Interviewer: What is the target?

Designer: A Secretin/TonB short N-terminal domain-containing protein from Sphingomonas sp. Leaf231, possibly just one domain of it. The site spans helices, a short strand and neighbouring loops.

Interviewer: The target sequence is: MLHSAIWPIIAATWLMGAAPLSSRDAAAQIWQFDIPQQGAAGGIAAFSRQAMTVQLLAARDAVQGRRTNRLHGGYSVEAGLTKLLRGSGLRWLRTGPTTYSVVSVDKDHRQ

The starting nanobody, numbered sequentially rather than by an antibody scheme, is: QVQLVESGGGLVQAGGSLRLSCAASGSISSIIKMGWYRQAPGKERELVAAIRTGDDDTYYADSVKGRFTISRDNAKNTVYLQMNSLKPEDTAVYYCAAFEGFPFATYWGQGTQVTVSS

A model of the two together, with the target as the first chain:
């Protein structure tokens, strides 16, 4: 008698129900940051250098004259960008699987 | 602007090795990292390995750790990908990318085909 019942369907299973790998992406990865408070061009560049999988885009006129926060510790890209940009007049948009754009919150307000 | 030219792709049997090269030219002084990406038919382009220009620190996708090595030659403005123990699932077009800090541009090469036969 072969244990067809145990035939693992399980194997089929479960399939992971969770399919957890399929729900992960590069944006969920935790990166270690050590970025001082500074001018936004430098802070965003440091973020891009430290989160090596990410592509960051930002326009010159969006970052000029703004400052970004200190960021220290382990964060996902999105959590890290949120903390880096808080109160800076900048925000992020996800524009691809590993691509983010940093834009001015009040860019259109001033021009 | 920055131009990237890849070379070194080809057909190789599983278990074999290839070395890809990416020669960078143009206004390269503001590049803060470079990387190799690959795209197999029907799949999204994925990062394979990256290298940071200031300190040459590296990153590898889990699927290639221990088999692939990224390196730079500053004097020649060239980035390499040494690919060992190749598997059929490594078959893809491989693209070199370069990333600027401010003003945050990204540049891509035209790609080089790698085909790993079983």
């Amino acid at each position: 008698m072969l244990h067809s019942a145990i035939w693992p369907i399980i194997a089929a299973t479960w399939l992971m129900g969770a399919a957890p790998l399929s729900s992960r992406d590069a944006a969920a990865q935790i990166w270690q940051f050590d970025i001082p408070q500074q001018g936004a061009a430098g802070g965003i560049a440091a973020f891009s250098r430290q989160a090596m999988t990410v592509q960051l885009l930002a326009a010159r006129d969006a970052v000029q004259g703004r400052r970004t926060n200190r960021l220290h510790g382990g964060y996902s890209v999105e959590a890290g960008l949120t903390k880096l940009l808080r109160g800076s007049g900048l925000r992020w948009l996800r524009t691809g699987p590993t691509t983010y754009s940093v834009v001015s919150v009040d860019k259109d307000h001033r021009q | 602007q920055v131009q990237l030219v890849e070379s070194g792709g080809g057909l190789v049997q599983a278990g074999g090795s290839l070395r890809l090269s990416c020669a960078a030219s143009g206004s390269i002084s503001s590049i803060i990292k470079m990387g190799w990406y690959r795209q197999a038919p029907g799949k999204e382009r994925e990062l394979v390995a990256a290298i940071r220009t200031g300190d040459d620190d590296t990153y590898y996708a889990d699927s290639v750790k221990g088999r692939f090595t990224i390196s730079r030659d500053n004097a020649k403005n060239t980035v390499y990908l040494q690919m060992n123990s190749l598997k059929p699932e490594d078959t893809a077009v491989y693209y070199c990318a370069a990333f600027e800090g401010f003003p945050f541009a990204t540049y891509w090469g035209q790609g080089t085909q790698v085909t790993v036969s079983s």

How should we read the results?

Designer: Every structure and outcome is computed, with a prediction rather than an assay deciding each verdict. Mutations are always in the nanobody, and the residues they contact are the target's. Each candidate is built from the current lead and compared with it.

Interviewer: Take aspartate 55 to threonine, in CDR2, with phenylalanine 102 to tyrosine, in CDR3. Asp55 grazes Arg49, while Phe102 rests on Ala41, Arg60 and Val63. Is predicted binding preserved, improved or reduced?

Designer: Reduced. Tyr102 keeps those neighbours and adds a hydrogen bond to Arg60, and Thr55 still grazes Arg49. Losing a negative charge near that arginine may hurt, as may adding a hydroxyl to a greasy contact.

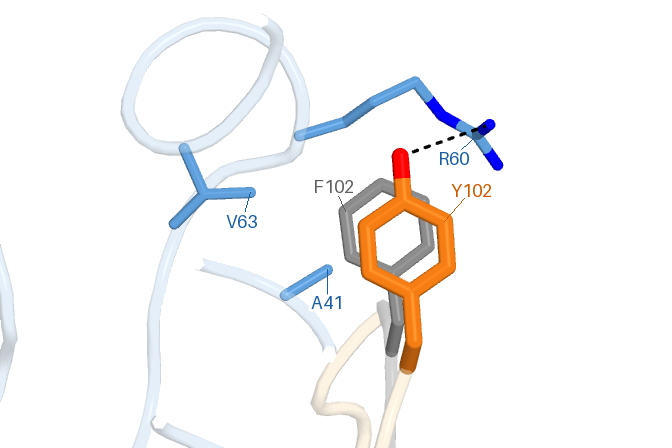
Phenylalanine 102 to tyrosine beside Ala41, Arg60 and Val63, with the old side chain gray, the new orange and target residues blue. Only one of the repeated predictions is pictured each time, with dashes for its possible hydrogen bonds; the text counts only contacts that most of the models share.

Interviewer: How does isoleucine 51 to valine fare with phenylalanine 102 to histidine? Ile51 only brushes Met52, and Phe102 sits as before.

Designer: Far worse, with no reliable pose predicted. Polar histidine may suit Ala41 and Val63 poorly, though Val51 could contribute.

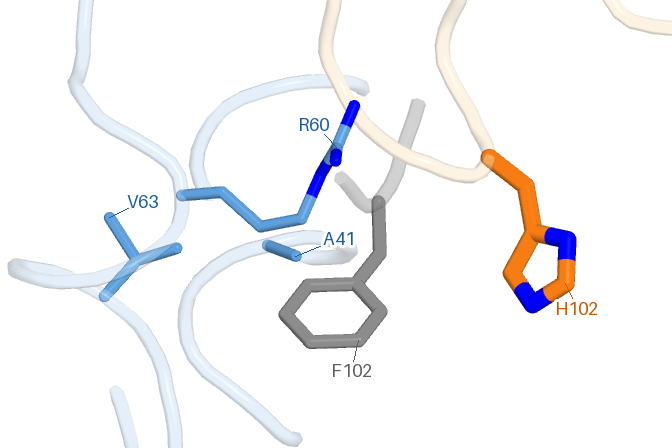
Phenylalanine 102 to histidine, with Ala41, Arg60 and Val63.

Interviewer: Would you expect alanine 50 to valine with phenylalanine 104 to leucine to destabilise the complex? Ala50 skims Met52, and Phe104 covers Ala41, Ile44, Ala45, Leu57 and Ala58.

Designer: No, predicted stability stays about the same, so the current lead stands. Leu104 gives up Ala41 and Ala45 but reaches Leu56, while Val50 remains peripheral. This hydrophobic patch apparently doesn't require a ring.

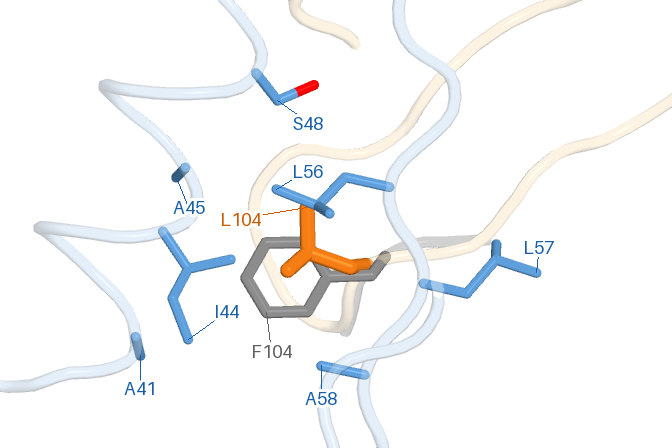
Phenylalanine 104 to leucine, with Ile44, Leu56, Leu57 and Ala58.

Interviewer: Consider isoleucine 32 to leucine, in CDR1, with aspartate 57 to lysine. Ile32 lies against Ser48 and Arg49, and Asp57 hardly reaches Met52. What happens to predicted binding?

Designer: It improves, and both mutations carry forward. Leu32 shifts onto Ala45, Lys57 lies along Met52, and the nanobody's Asp55 gains a salt bridge to Arg49. Lysine's long carbon chain plausibly suits methionine, but the credit can't be divided.

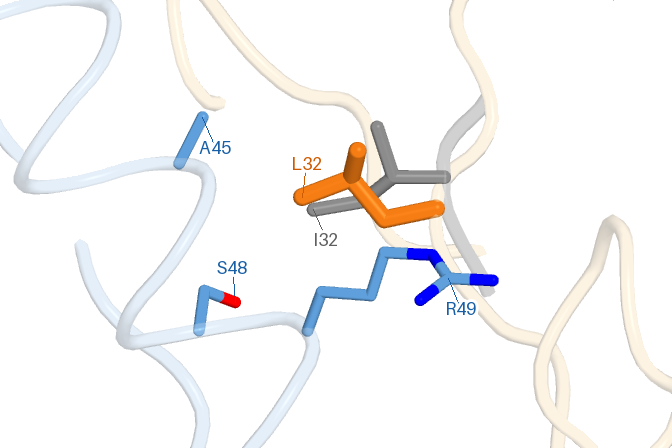
Isoleucine 32 to leucine, with Ala45, Ser48 and Arg49.

Interviewer: How does arginine 52 to glutamate with threonine 58 to methionine compare? Arg52 leans on Met52 and Arg49, despite sharing the latter's charge. Thr58 brushes Met52.

Designer: It is predicted to fare far worse. Glu52 forms a salt bridge with Arg49, but the one from the nanobody's Asp55 disappears, and Met58 adds little. Pairing charges here may disturb the surrounding loop.

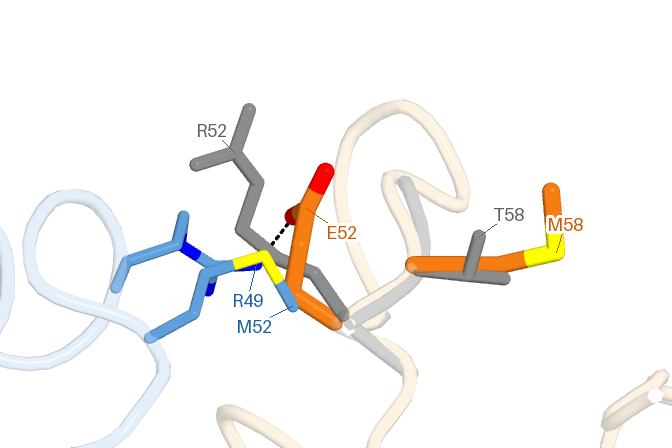
Arginine 52 to glutamate and threonine 58 to methionine near Arg49 and Met52, with the old binder laid onto the new pose.

Interviewer: Would alanine 50 to isoleucine with glycine 101 to arginine destabilise the complex? The original residues just skim Met52 and Ala45, respectively.

Designer: No, computed stability is about unchanged, and neither is kept. Ile50 now meets Met52 and Thr53, while Arg101 stays at the margin. Position 50 seems to accept bulk without an evident gain.

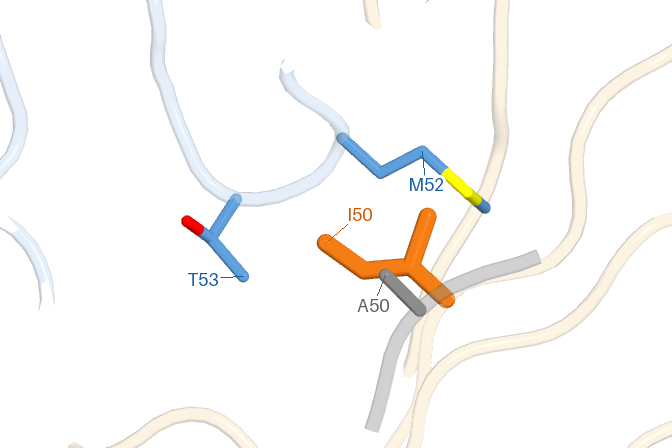
Alanine 50 to isoleucine, with Met52 and Thr53.

Interviewer: What about leucine 32 to asparagine with lysine 33 to valine? Leu32 rests on Ala45. Lys33 touches Met52 and hydrogen-bonds to Ser48 and the backbones of Ser48, Ala51 and Val54.

Designer: Predicted binding is greatly reduced, and no dependable pose emerges. Valine cannot replace lysine's amino group, which probably anchors that stretch of backbone. Asn32 also sacrifices a hydrophobic side chain.

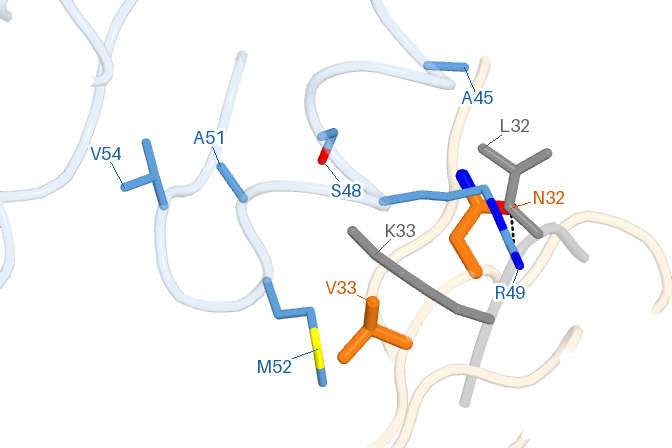
Leucine 32 to asparagine and lysine 33 to valine, with Ala45, Ser48, Ala51 and Val54.

Interviewer: How does phenylalanine 99 to isoleucine fare with proline 103 to leucine? Phe99 lies against Gln55, and Pro103 grazes Ala58.

Designer: Far worse, with the prediction unable to settle on a pose. Proline restricts the backbone, so it may hold CDR3 in shape for its neighbours, though this pair alone can't establish that.

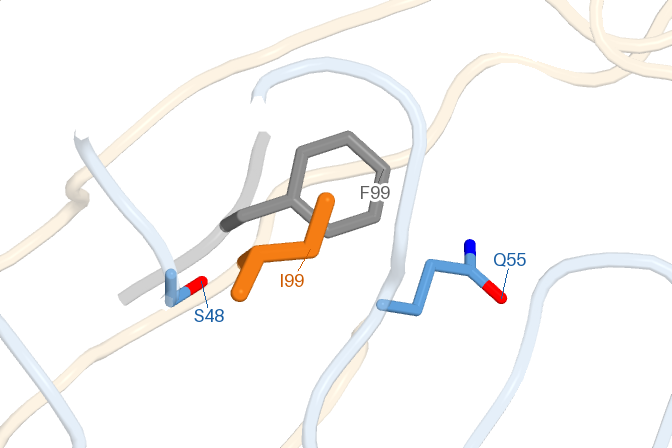
Phenylalanine 99 to isoleucine, with Ser48 and Gln55.

Interviewer: Would you expect aspartate 55 to tyrosine with threonine 58 to serine to be destabilising? Asp55 has its salt bridge to Arg49, and Thr58 brushes Met52.

Designer: Yes, the complex is likely much less stable. Tyr55 scarcely reaches Arg49, and Ser58 stays marginal. Removing an acid near that arginine is a plausible cause.

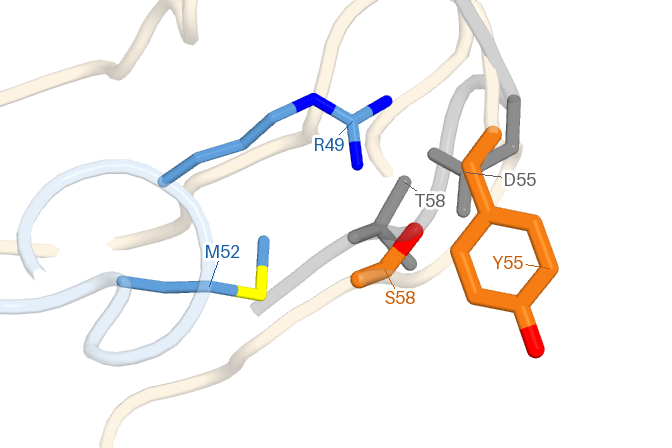
Aspartate 55 to tyrosine and threonine 58 to serine, with Arg49 and Met52.

Interviewer: Take glycine 54 to aspartate with phenylalanine 99 to isoleucine. Gly54 skims Arg49, and Phe99 lies against Gln55. Is predicted binding preserved, improved or reduced?

Designer: Improved, making this the current lead. Asp54 forms a salt bridge with Arg49, the likeliest source of the gain, and Ile99 retains Gln55. Since isoleucine is acceptable here, the earlier loss points toward Leu103.

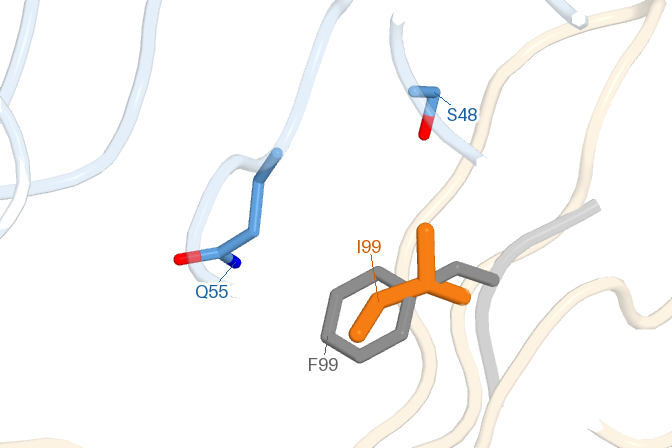
Phenylalanine 99 to isoleucine, near Ser48 and Gln55.

Interviewer: How does phenylalanine 102 to leucine fare with alanine 105 to lysine? Phe102 covers Ala41, Arg60 and Val63, and Ala105 brushes Leu57.

Designer: Far worse in the prediction. Leu102 loses Val63, Lys105 only skims Leu56 and Leu57, and the nanobody's Lys33 drops a hydrogen bond to Ser48. The fit may be looser in this setting.

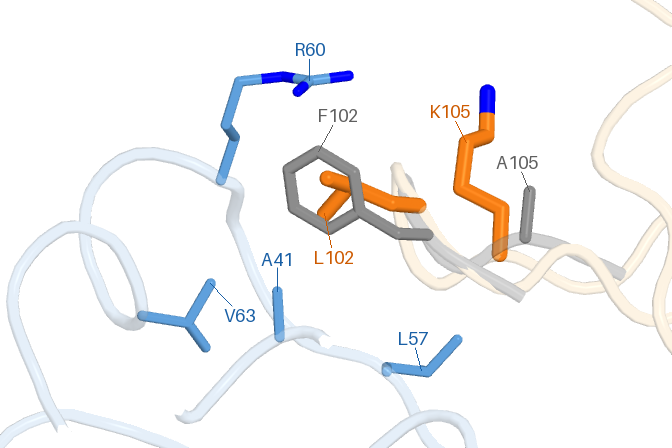
Phenylalanine 102 to leucine and alanine 105 to lysine, with Ala41, Leu57, Arg60 and Val63.

Interviewer: Would phenylalanine 102 to leucine and alanine 105 to lysine destabilise the complex alongside methionine 34 to valine? Met34 has no consistent target contact.

Designer: Yes, it is likely destabilised, though less severely. Val34 stays off the interface and Leu102 holds only Arg60, so the contacts don't explain the milder loss.

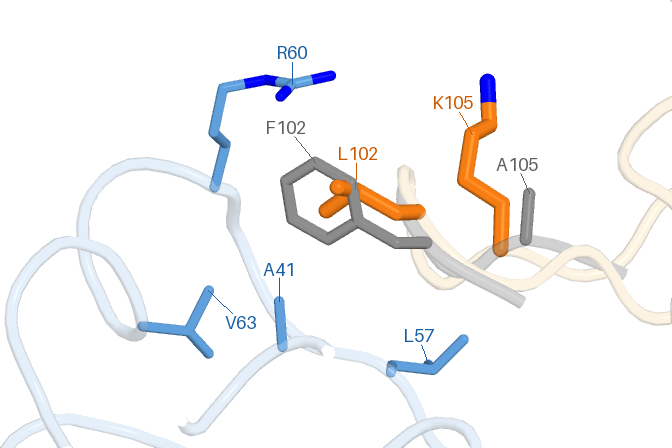
Phenylalanine 102 to leucine and alanine 105 to lysine, near Ala41, Leu57, Arg60 and Val63.

Interviewer: Consider tyrosine 59 to phenylalanine with isoleucine 99 to valine. Tyr59 sits on Trp31, Met52 and Thr53, and Ile99 on Gln55. What happens to predicted binding?

Designer: It is roughly preserved, and the current lead stays. Phe59 keeps those contacts and adds Gln29, while Val99 draws back from Gln55. The hydroxyl at 59 looks dispensable.

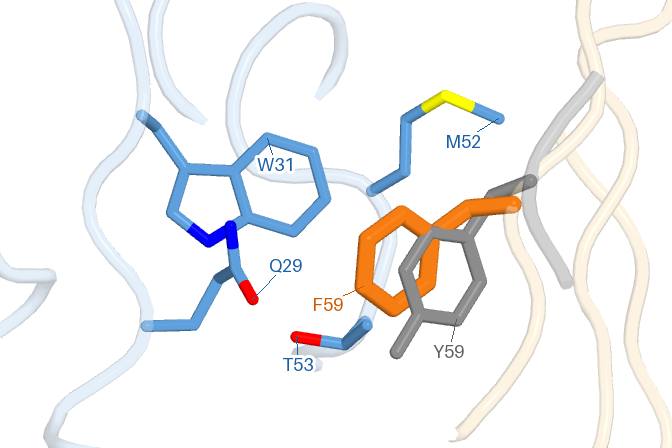
Tyrosine 59 to phenylalanine, with Gln29, Trp31, Met52 and Thr53.

Interviewer: How does lysine 57 to methionine fare with phenylalanine 104 to isoleucine? Lys57 lies along Met52, and Phe104 fills the patch around Ile44.

Designer: It is predicted to fare far worse. Met57 retains Met52, but the nanobody's Tyr59 loses Trp31. Ile104 leaves Ala41 and Ala45, gaining Leu56 and a backbone hydrogen bond to Ala58. Leucine shifted similarly without a penalty, so isoleucine's branching or the lost charge at 57 may matter.

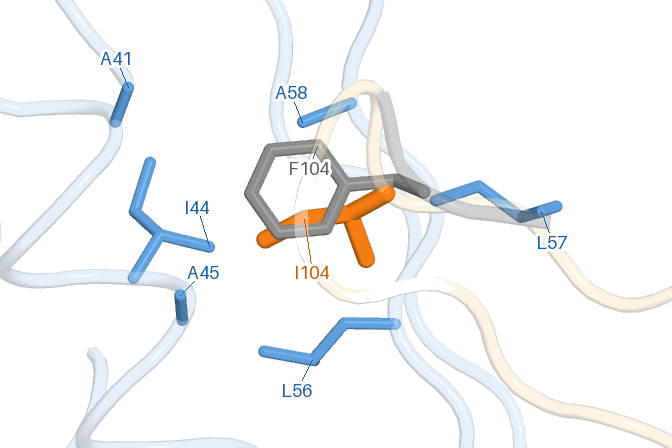
Phenylalanine 104 to isoleucine, with Ala41, Ile44, Ala45, Leu57 and Ala58.

Interviewer: Would arginine 52 to alanine, threonine 58 to leucine and isoleucine 99 to glycine be destabilising? Arg52 contacts Met52 and hydrogen-bonds to Arg49's backbone. Thr58 brushes Met52, and Ile99 meets Gln55.

Designer: Yes, likely severely, as no credible pose is predicted. Alanine and glycine strip away packing, and glycine may also loosen CDR3. No single mutation can be blamed.

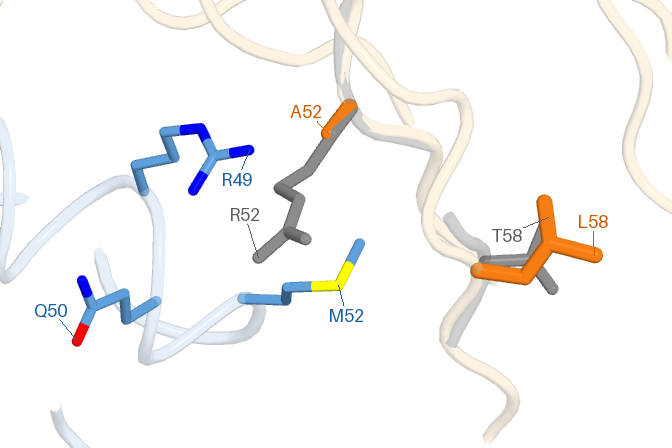
Arginine 52 to alanine and threonine 58 to leucine near Arg49 and Met52, with the variant laid onto the earlier pose.

Interviewer: What about tyrosine 59 to isoleucine with phenylalanine 104 to tyrosine? These rings occupy the patches around Trp31 and Ile44, respectively.

Designer: Predicted binding is sharply reduced, with the pose left uncertain. Ile59 lacks a flat face for Trp31, and Tyr104 may push a hydroxyl into hydrophobic surroundings. Either could be responsible.

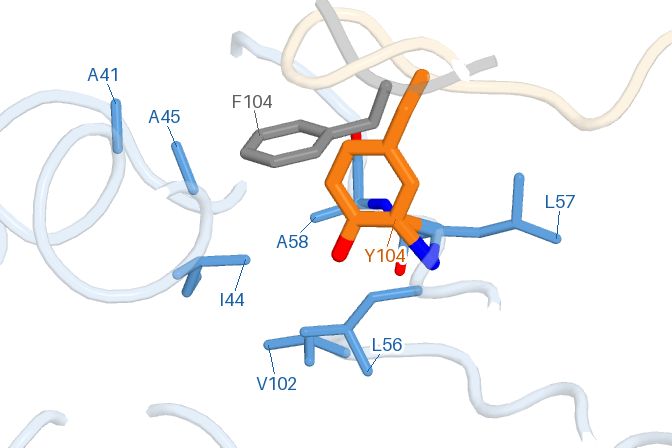
Phenylalanine 104 to tyrosine, with Ala41, Ile44, Ala45, Leu57 and Ala58.

Interviewer: How does leucine 32 to arginine fare with lysine 57 to arginine? Leu32 rests on Ala45, and Lys57 on Met52.

Designer: Far worse, and the prediction offers no reliable placement. Arg32 would bring a bulky positive group near the target's Arg49, possibly causing repulsion, though Arg57 isn't ruled out.

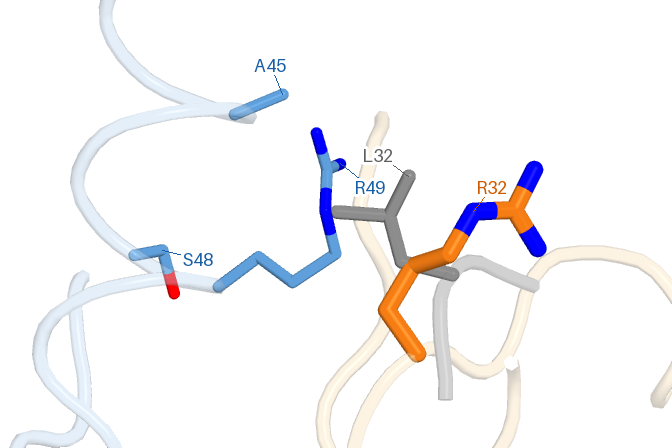
Leucine 32 to arginine, with Ala45, Ser48 and Arg49.

Interviewer: Would you expect glutamate 100 to serine, phenylalanine 102 to leucine and alanine 105 to lysine to destabilise the complex? Glu100 has no lasting target contact, Phe102 covers Ala41, Arg60 and Val63, and Ala105 brushes Leu57.

Designer: No, the complex is likely stabilised, and all are kept. Leu102 holds all of phenylalanine's partners, Lys105 stays peripheral, and the nanobody's Phe104 gains a backbone hydrogen bond to Ala58, although its Asp55 loses the salt bridge. The same pair fared far worse without Ser100, so that mutation makes the difference here. It makes no steady contact itself, suggesting an effect on loop shape or charge.

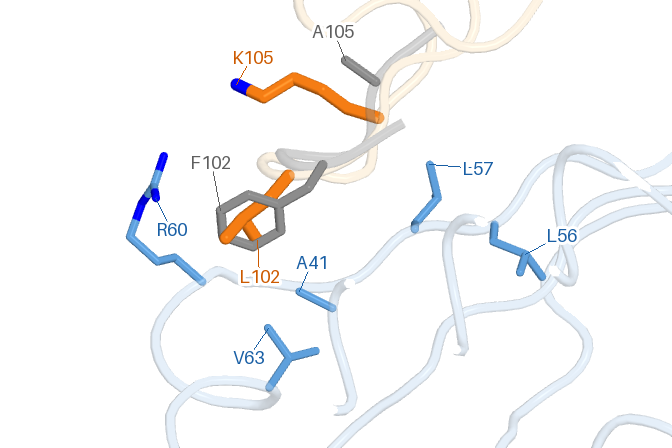
Phenylalanine 102 to leucine and alanine 105 to lysine, with Ala41, Leu56, Leu57, Arg60 and Val63.

Interviewer: Which design is best overall?

Designer: That last candidate, which is predicted to bind far better than the start, with a confidently modelled interface. It carries Leu32, Asp54, Lys57, Ile99, Ser100, Leu102 and Lys105.

Its sequence is: QVQLVESGGGLVQAGGSLRLSCAASGSISSILKMGWYRQAPGKERELVAAIRTDDDKTYYADSVKGRFTISRDNAKNTVYLQMNSLKPEDTAVYYCAAISGLPFKTYWGQGTQVTVSS

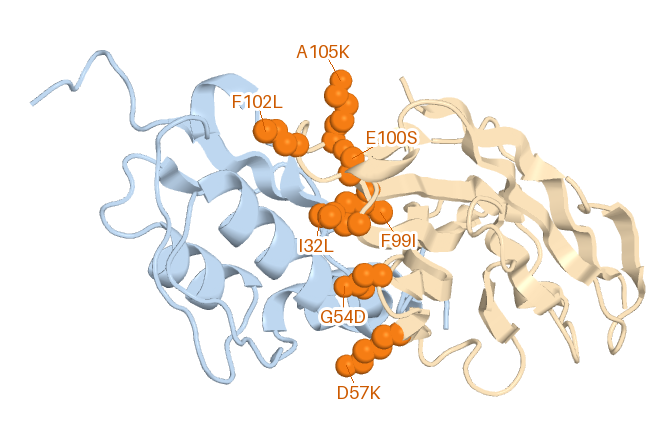
The final complex, with the target pale blue, the binder pale orange and side chains differing from the start as orange spheres.

Interviewer: So what does this target want from a binder?

Designer: In CDR1, the predictions favor leucine at 32 against the target's Ala45 and Arg49, and lysine at 33 for hydrogen bonds to the backbone from Ser48 to Val54. In CDR2, they favor an acid at 54 facing Arg49, arginine at 52 and lysine at 57 along Met52, and an aromatic ring at 59 against Trp31. In CDR3, they favor hydrophobic side chains at 99, 102 and 104, with proline between the last two. Phenylalanine or leucine suits 104, while leucine at 102 with lysine at 105 pays off only alongside serine at 100.

With the caveat that mutations came in groups, the predictions argue against polar groups at 32, 102 and 104, shortening the nanobody's Lys33 or Arg52, and replacing its Asp55 with a neutral residue. A new hydrogen bond or salt bridge does not by itself guarantee better predicted binding.